The target is UPF0102 protein C3F13_08145.

Target sequence: MKSTRLRTLGKHGESIAAEYLKNKGYTILETNWHSSYGEIDLVASQAGVITFIEVKTRASKSFGPPEVSITPRKLEHMRNSAEYYMAEHPGITNEWRIDAIAIQLQTGNLPPLIEHFENVVS

Starting antibody Fv, with its heavy chain (HC) and light chain (LC) each numbered sequentially: VH: QVELVQSGAEVKKPGESLKISCKGSGYNVLLYFIGWVRQAPGKGLEWMGIINPLTSETRYSPSFQGQVTISADKSISTAYLQWSSLKASDTAMYYCATVNLVDMSFVYWGQGTLVTVSS VL: DIALTQPASVSGSPGQSITISCTGTSSDIGGFDFVSWYQQHPGKAPKLMIYDVSERASGVSNRFSGSKSGNTASLTISGLQAEDEADYYCSSASDDTEGVVFGGGTKLTVL

Modelled complex:
Amino acid sequence: MKSTRLRTLGKHGESIAAEYLKNKGYTILETNWHSSYGEIDLVASQAGVITFIEVKTRASKSFGPPEVSITPRKLEHMRNSAEYYMAEHPGITNEWRIDAIAIQLQTGNLPPLIEHFENVVS
Amino acid sequence: QVELVQSGAEVKKPGESLKISCKGSGYNVLLYFIGWVRQAPGKGLEWMGIINPLTSETRYSPSFQGQVTISADKSISTAYLQWSSLKASDTAMYYCATVNLVDMSFVYWGQGTLVTVSS
Amino acid sequence: DIALTQPASVSGSPGQSITISCTGTSSDIGGFDFVSWYQQHPGKAPKLMIYDVSERASGVSNRFSGSKSGNTASLTISGLQAEDEADYYCSSASDDTEGVVFGGGTKLTVL
């Protein structure tokens, strides 16, 4: 249950984030996209901007919207992955950014709480 | 509110296949997993498995792994429970329910589908 | 073959309080604070009464309360009424099933 549960909760959060983005007019380009620099949870586009998204899912009672920042190491890996993705897809816009989406899963019949942080930088 | 409506009662013979359904409606139904629970006549509740209706990711109870197939069609908010070859011991009431994955609570329940398997 | 242990039956008179126990192991009740209780009237689907050990589901009377200590969870019903007569099931998150485990059920009779 422990490691399997954490992976299942994370995948559930990513599914919620993808549905949230679609409802905001994004097109989902990739899910769990891998490069030599690591995995990107979601790659999406809207209005000519390619967005690389880190999804942070929490199911604990500790809720911390200010703590949705991406670590410097993870941010470096995401930047390298983004540059690789853009190089592999010539002819699209040069505009891209990194976003974070925080998903707070609740218990019982309470719906998840979703917060979207655009253009996160360290 | 979420509502789950299950397909009607079934009377089958051993060796026949069967697929029963659980259709969800209401806001936020796709934000829950759908779980299946068996209740043999006069017996308690048994968890069979769960499915994420958005991704079709499925997890089975060890007692039911390989015995049934759980599937979903998110476009019509429907989950399914399926047997390839029914046994008399499959005679039971089958419930679907929305499952909160955080606490494993079974929040909204369908009305049940009675499956009777006899010669 | 994992099930939580509940008494087969309990009884009480109107106005009394009764408690239904639910005993598991460190792999379920002892390891998680994710215990739920369900009420099932004859011919009806189960209804969620308590989740997260002690949280009442929407619309559930405050006569219903839950608690746990160690590997044992308890459902207490105060001010018993005839309508409380039903079967009661506990459940817990479980490492052994990588999901959930139910108790065997308790028949509550109101005399």

Every structure and every change in binding described here is a computed prediction, not a measurement.

Is LC G99M, in CDR-L3, any cause for worry? No, it is predicted to improve binding. The starting design has no reliable placement on the target, and the new methionine makes no lasting contact, so the contacts do not explain the gain. This variant becomes the working design.

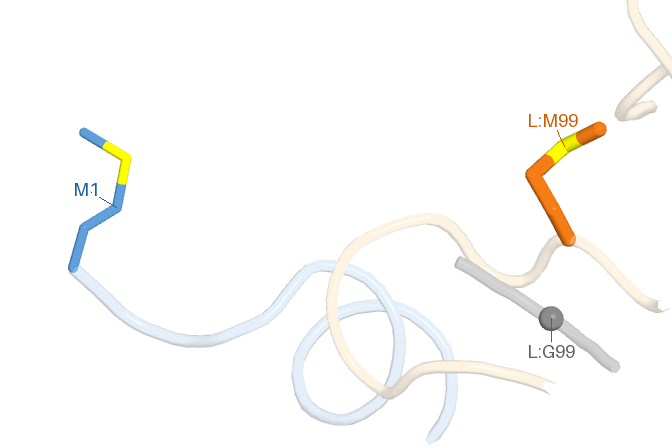
LC G99M is shown with target M1, with the old side chain in gray, the new one in orange and the target in blue. In every panel, a dashed line is a polar contact in that particular model; a bond that most other predictions lack is treated as absent in the text.

Is HC L101Q, in CDR-H3, harmful or helpful? Very harmful, according to the prediction. The leucine rests against target T8 and L9 and makes a backbone hydrogen bond to target R5. With glutamine, the complex can no longer be modelled with confidence, which suggests that a polar amide is a poor replacement for this hydrophobic packing. The leucine stays.

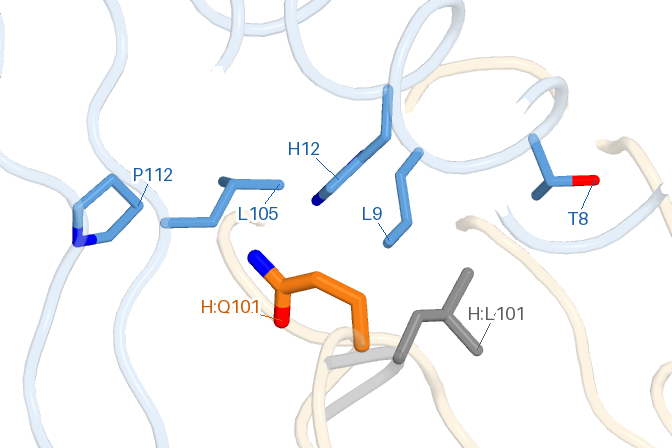
HC L101Q is shown with target T8, L9, H12, L105 and P112.

What happens to binding with HC L31Y, in CDR-H1? It is predicted to improve. Tyrosine keeps the leucine's backbone hydrogen bond to target H12 and its packing against I16 and P112, and also reaches target E19 and I114. The larger ring seems to span the space between the target's helix and strand more fully. The substitution is carried forward.

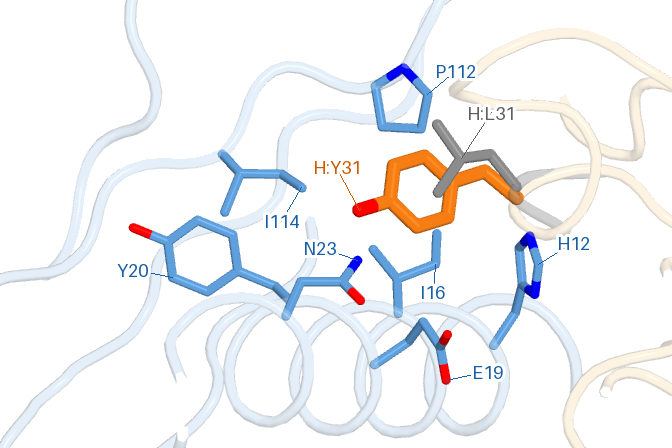
HC L31Y is shown among target residues including H12, I16, E19, P112 and I114.

Is HC F33W/L101I, in CDR-H1 and CDR-H3, harmful or helpful to the complex? Helpful, as modelled. HC W33 lies against target T8 and H12, as the phenylalanine did, and adds a hydrogen bond to H12, plausibly through its indole NH. HC I101 keeps the backbone bond to target R5 and the contact with L9, while trading T8 for H12.

Elsewhere, HC R59 gains a hydrogen bond to target T8, LC E55 forms a salt bridge with target K61, and LC D95 shifts its packing from target S3 to R5. HC V102 loses contact with target Q106. Neither substitution can be credited alone, and both join the working design.

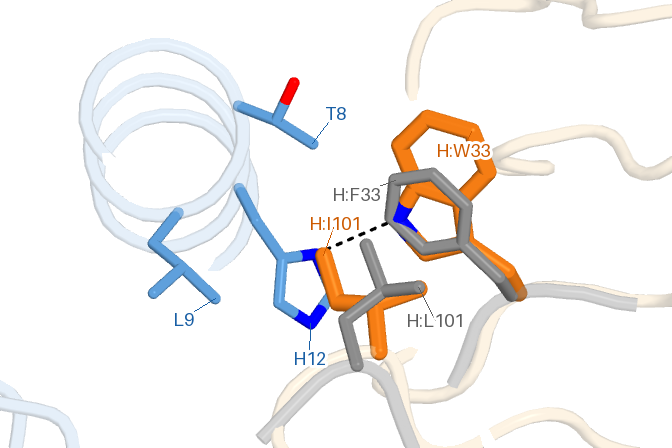
HC F33W/L101I is shown with target T8, L9 and H12.

With HC Y31W, would the binder hold the target more firmly? No, its predicted grip is weaker. Tryptophan keeps most of the tyrosine's contacts but exchanges target E19 for P111, and LC D52 gains packing and a hydrogen bond at target T107. However, HC N52 loses its hydrogen bond to target S15, HC L54 leaves target I16, and HC I101 loses its backbone bond to target R5. The bulkier ring may shift the binder against the helix. The tyrosine stays.

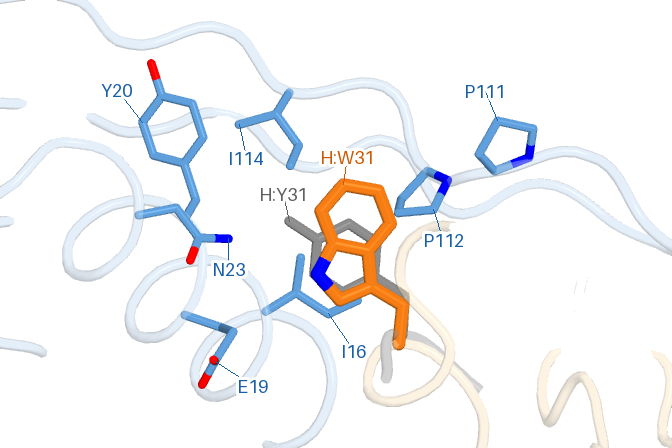
HC Y31W is shown among target residues including I16, E19, P111, P112 and I114.

Would the HC Y31R variant be preferred over the working design? No, the working design is predicted to bind far better. Arginine keeps the backbone bond to target H12 and the packing against I16 and P112, but loses E19 and I114. No salt bridge with target E19 appears, despite the opposite charges. A flexible, charged chain probably suits this largely hydrophobic patch poorly, and the variant is dropped.

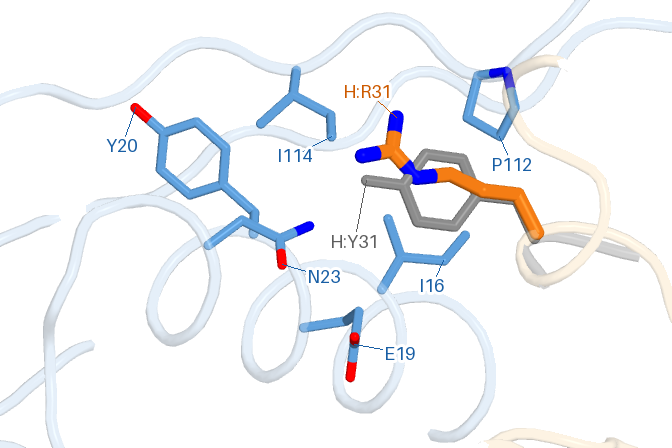
HC Y31R is shown with target I16, E19, Y20, N23, P112 and I114.

Is LC D96T, in CDR-L3, any cause for worry? No, predicted binding is about the same. Both side chains only graze target T4, so this position appears peripheral. The contact of HC V102 with target A59 and the salt bridge from LC E55 to target K61 disappear without evident cost. The working design keeps its aspartate.

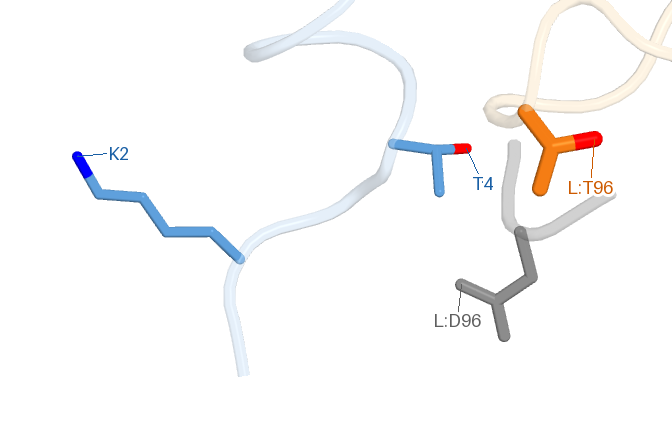
LC D96T is shown with target K2 and T4.

Is HC Y32F, in CDR-H1, harmful or helpful? Helpful, by the prediction. Removing the hydroxyl gives up a hydrogen bond to the backbone of target N109, and the ring settles against target P111 instead. HC Y108 gains a hydrogen bond to target N109, while LC E55 loses its salt bridge with target K61. Aromatic rings pack well against proline, which may account for the gain. The phenylalanine is carried forward.

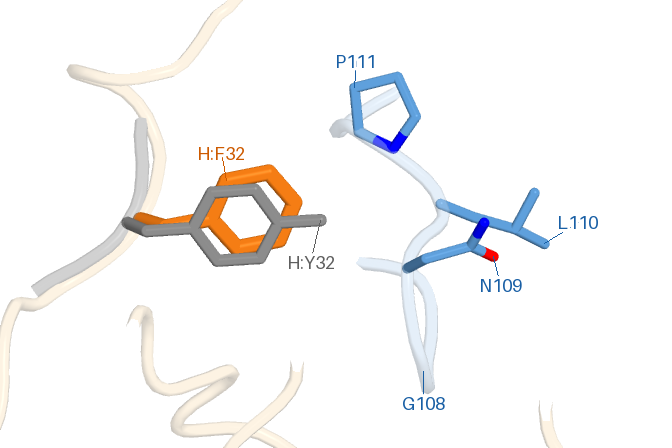
HC Y32F is shown with target G108, N109, L110 and P111.

What happens to binding with HC N28K, in CDR-H1? In the model, it is roughly unchanged. Asparagine and lysine both lean on target P111, and the added charge finds no partner. The working design stays as it is.

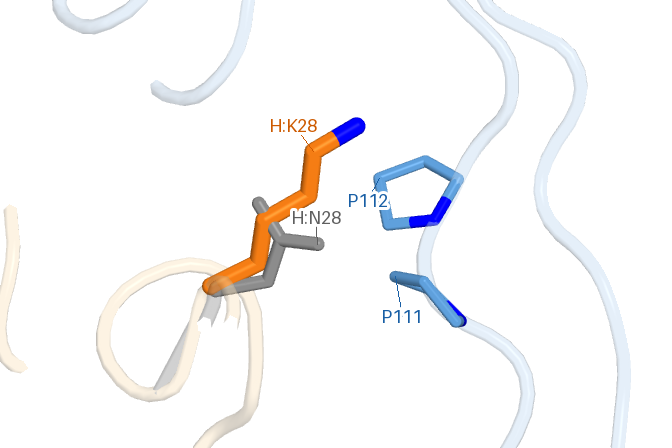
HC N28K is shown with target P111 and P112.

Is the framework substitution LC Y51A harmful or helpful to the complex? It is predicted to be very harmful. The tyrosine covers target T107 and G108, whereas alanine makes no sustained contact. HC F32 also loses target P111, and HC L54 loses target I16. The broad ring probably supports this target loop and helps position the whole binder. The tyrosine is retained.

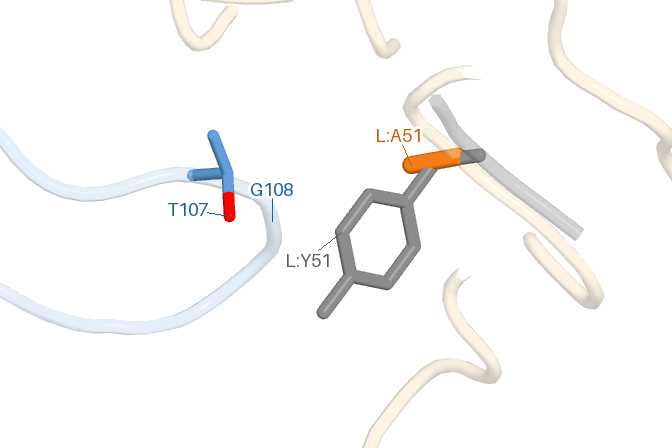
LC Y51A is shown with target T107 and G108.

With HC D103Y, in CDR-H3, would the binder hold the target more firmly? No, less firmly, as computed. Tyrosine still touches target T107 but lacks the aspartate's hydrogen bond to the backbone of G108. HC N100 and HC V102 lose their packing against target T107, and LC Y51 loses target G108.

New contacts link HC F32 to target N109, HC K74 to target E19 by a salt bridge, and LC D96 to target T4 by a backbone hydrogen bond. These apparently fail to offset the looser fit around the loop. The aspartate stays.

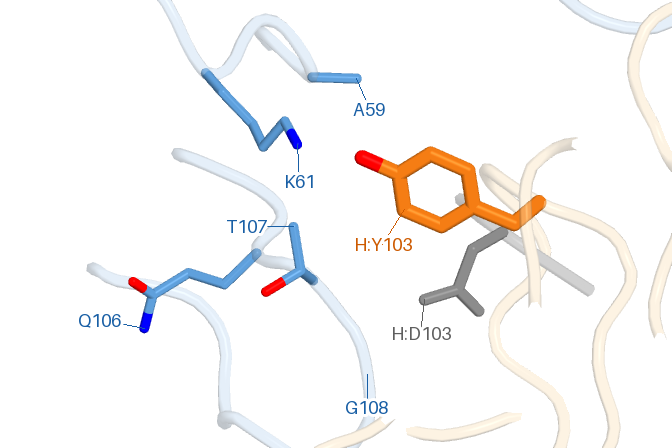
HC D103Y is shown with target A59, K61, Q106, T107 and G108.

Would the HC D103S/LC D95I variant be preferred over the working design? No, it is expected to bind far worse. HC S103 gives up target T107 and the backbone bond to G108, and merely brushes target R5. In CDR-L3, LC I95 still lies against target R5 but cannot form the aspartate's salt bridge. Two polar interactions vanish together, so this variant alone cannot apportion the damage. Neither substitution is kept.

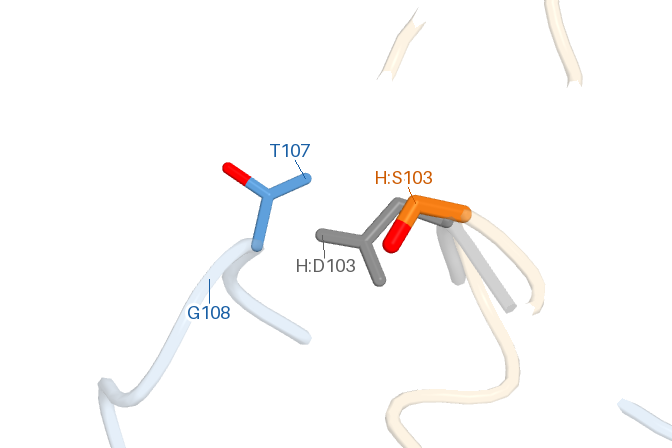
HC D103S is shown with target T107 and G108.

Is HC N28K/HC M104W/LC A57L any cause for worry? No, it is predicted to enhance binding. HC K28 keeps the contact with target P111. HC W104, in CDR-H3, lightly touches target R5, and LC L57, in CDR-L2, packs against target N109; neither predecessor made a steady contact.

Meanwhile, HC V102 loses target T107, HC V107 loses target G108, and HC Y108 loses its hydrogen bond to target N109. Since HC N28K alone is about neutral, the gain probably involves one or both of the other substitutions. All three enter the working design.

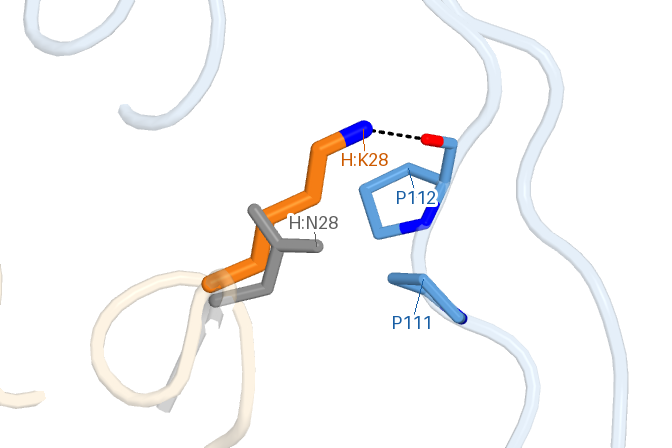
HC N28K is shown beside target P111 and P112.

Is LC D95A harmful or helpful? Neither, according to the prediction. Alanine keeps the contact with target R5 and loses the salt bridge, which therefore seems dispensable. This points toward HC D103S as the larger problem in the earlier pair, although isoleucine could carry a cost that alanine does not. The aspartate remains.

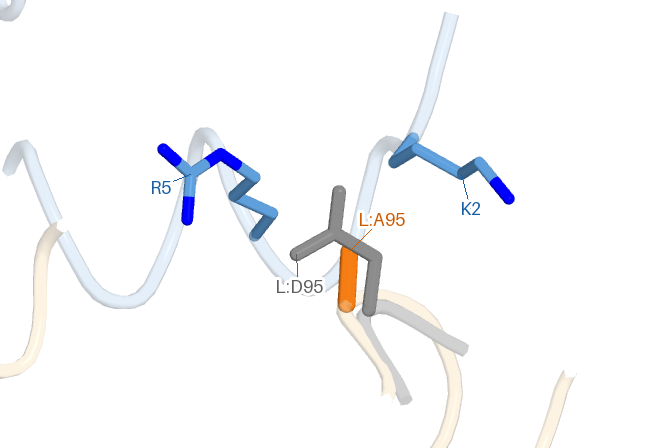
LC D95A is shown with target K2 and R5.

What happens to binding with HC Y31F/HC W104K/LC D95L? It is predicted to become much weaker. HC F31 preserves the tyrosine's contacts, but HC K104 brings a positive charge close to target R5, and LC L95 loses both the packing and the salt bridge with that arginine. HC I101 loses target L9, HC F32 moves from target P111 to N109, and HC Y27 and HC V102 pick up target N23 and T107, respectively. Repulsion at target R5 is a plausible cause, though it is not tested alone. The variant is dropped.

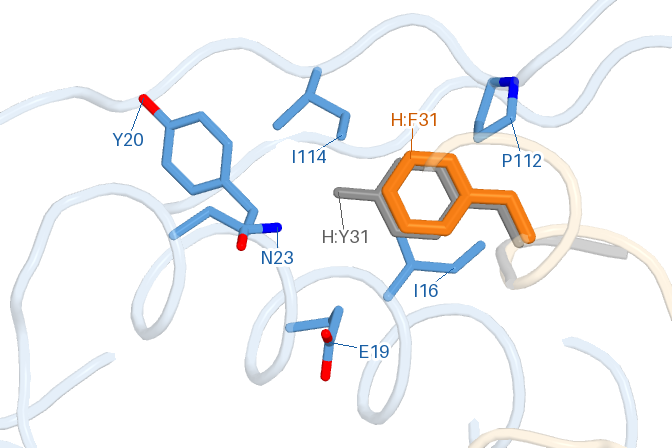
HC Y31F is shown with target I16, E19, Y20, N23, P112 and I114.

The best design overall carries HC N28K/L31Y/Y32F/F33W/L101I/M104W and LC A57L/G99M. It is predicted to bind far better than the starting design, with a confidently modelled interface.

Final sequence: VH: QVELVQSGAEVKKPGESLKISCKGSGYKVLYFWIGWVRQAPGKGLEWMGIINPLTSETRYSPSFQGQVTISADKSISTAYLQWSSLKASDTAMYYCATVNIVDWSFVYWGQGTLVTVSS VL: DIALTQPASVSGSPGQSITISCTGTSSDIGGFDFVSWYQQHPGKAPKLMIYDVSERLSGVSNRFSGSKSGNTASLTISGLQAEDEADYYCSSASDDTEMVVFGGGTKLTVL

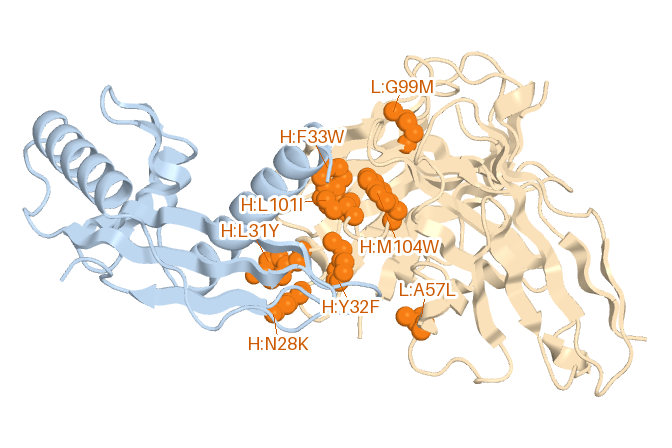
The final complex is shown with the target in pale blue, the binder in pale orange and the side chains that differ from the start as orange spheres.

Along the target's helix, the predictions favor aromatic and aliphatic packing backed by hydrogen bonds. Tyrosine at HC 31 reaches from target I16 and E19 to P112 and I114, and does better than leucine, tryptophan or arginine. Tryptophan at HC 33 and isoleucine at HC 101 are favored as a pair around target T8, L9 and H12.

Along the target loop from Q106 to P112, they favor phenylalanine at HC 32 against target P111, tyrosine at LC 51 over target T107 and G108, and aspartate at HC 103 to bond with the target backbone. Leucine at LC 57 and tryptophan at HC 104 are supported only in combination, while HC 28, LC 95 and LC 96 tolerate the single substitutions tried.

The predictions argue against a polar side chain at HC 101, extra bulk or positive charge at HC 31, removing the ring at LC 51 and giving up the hydrogen bond at HC 103. More tentatively, they also argue against placing a positive charge beside target R5.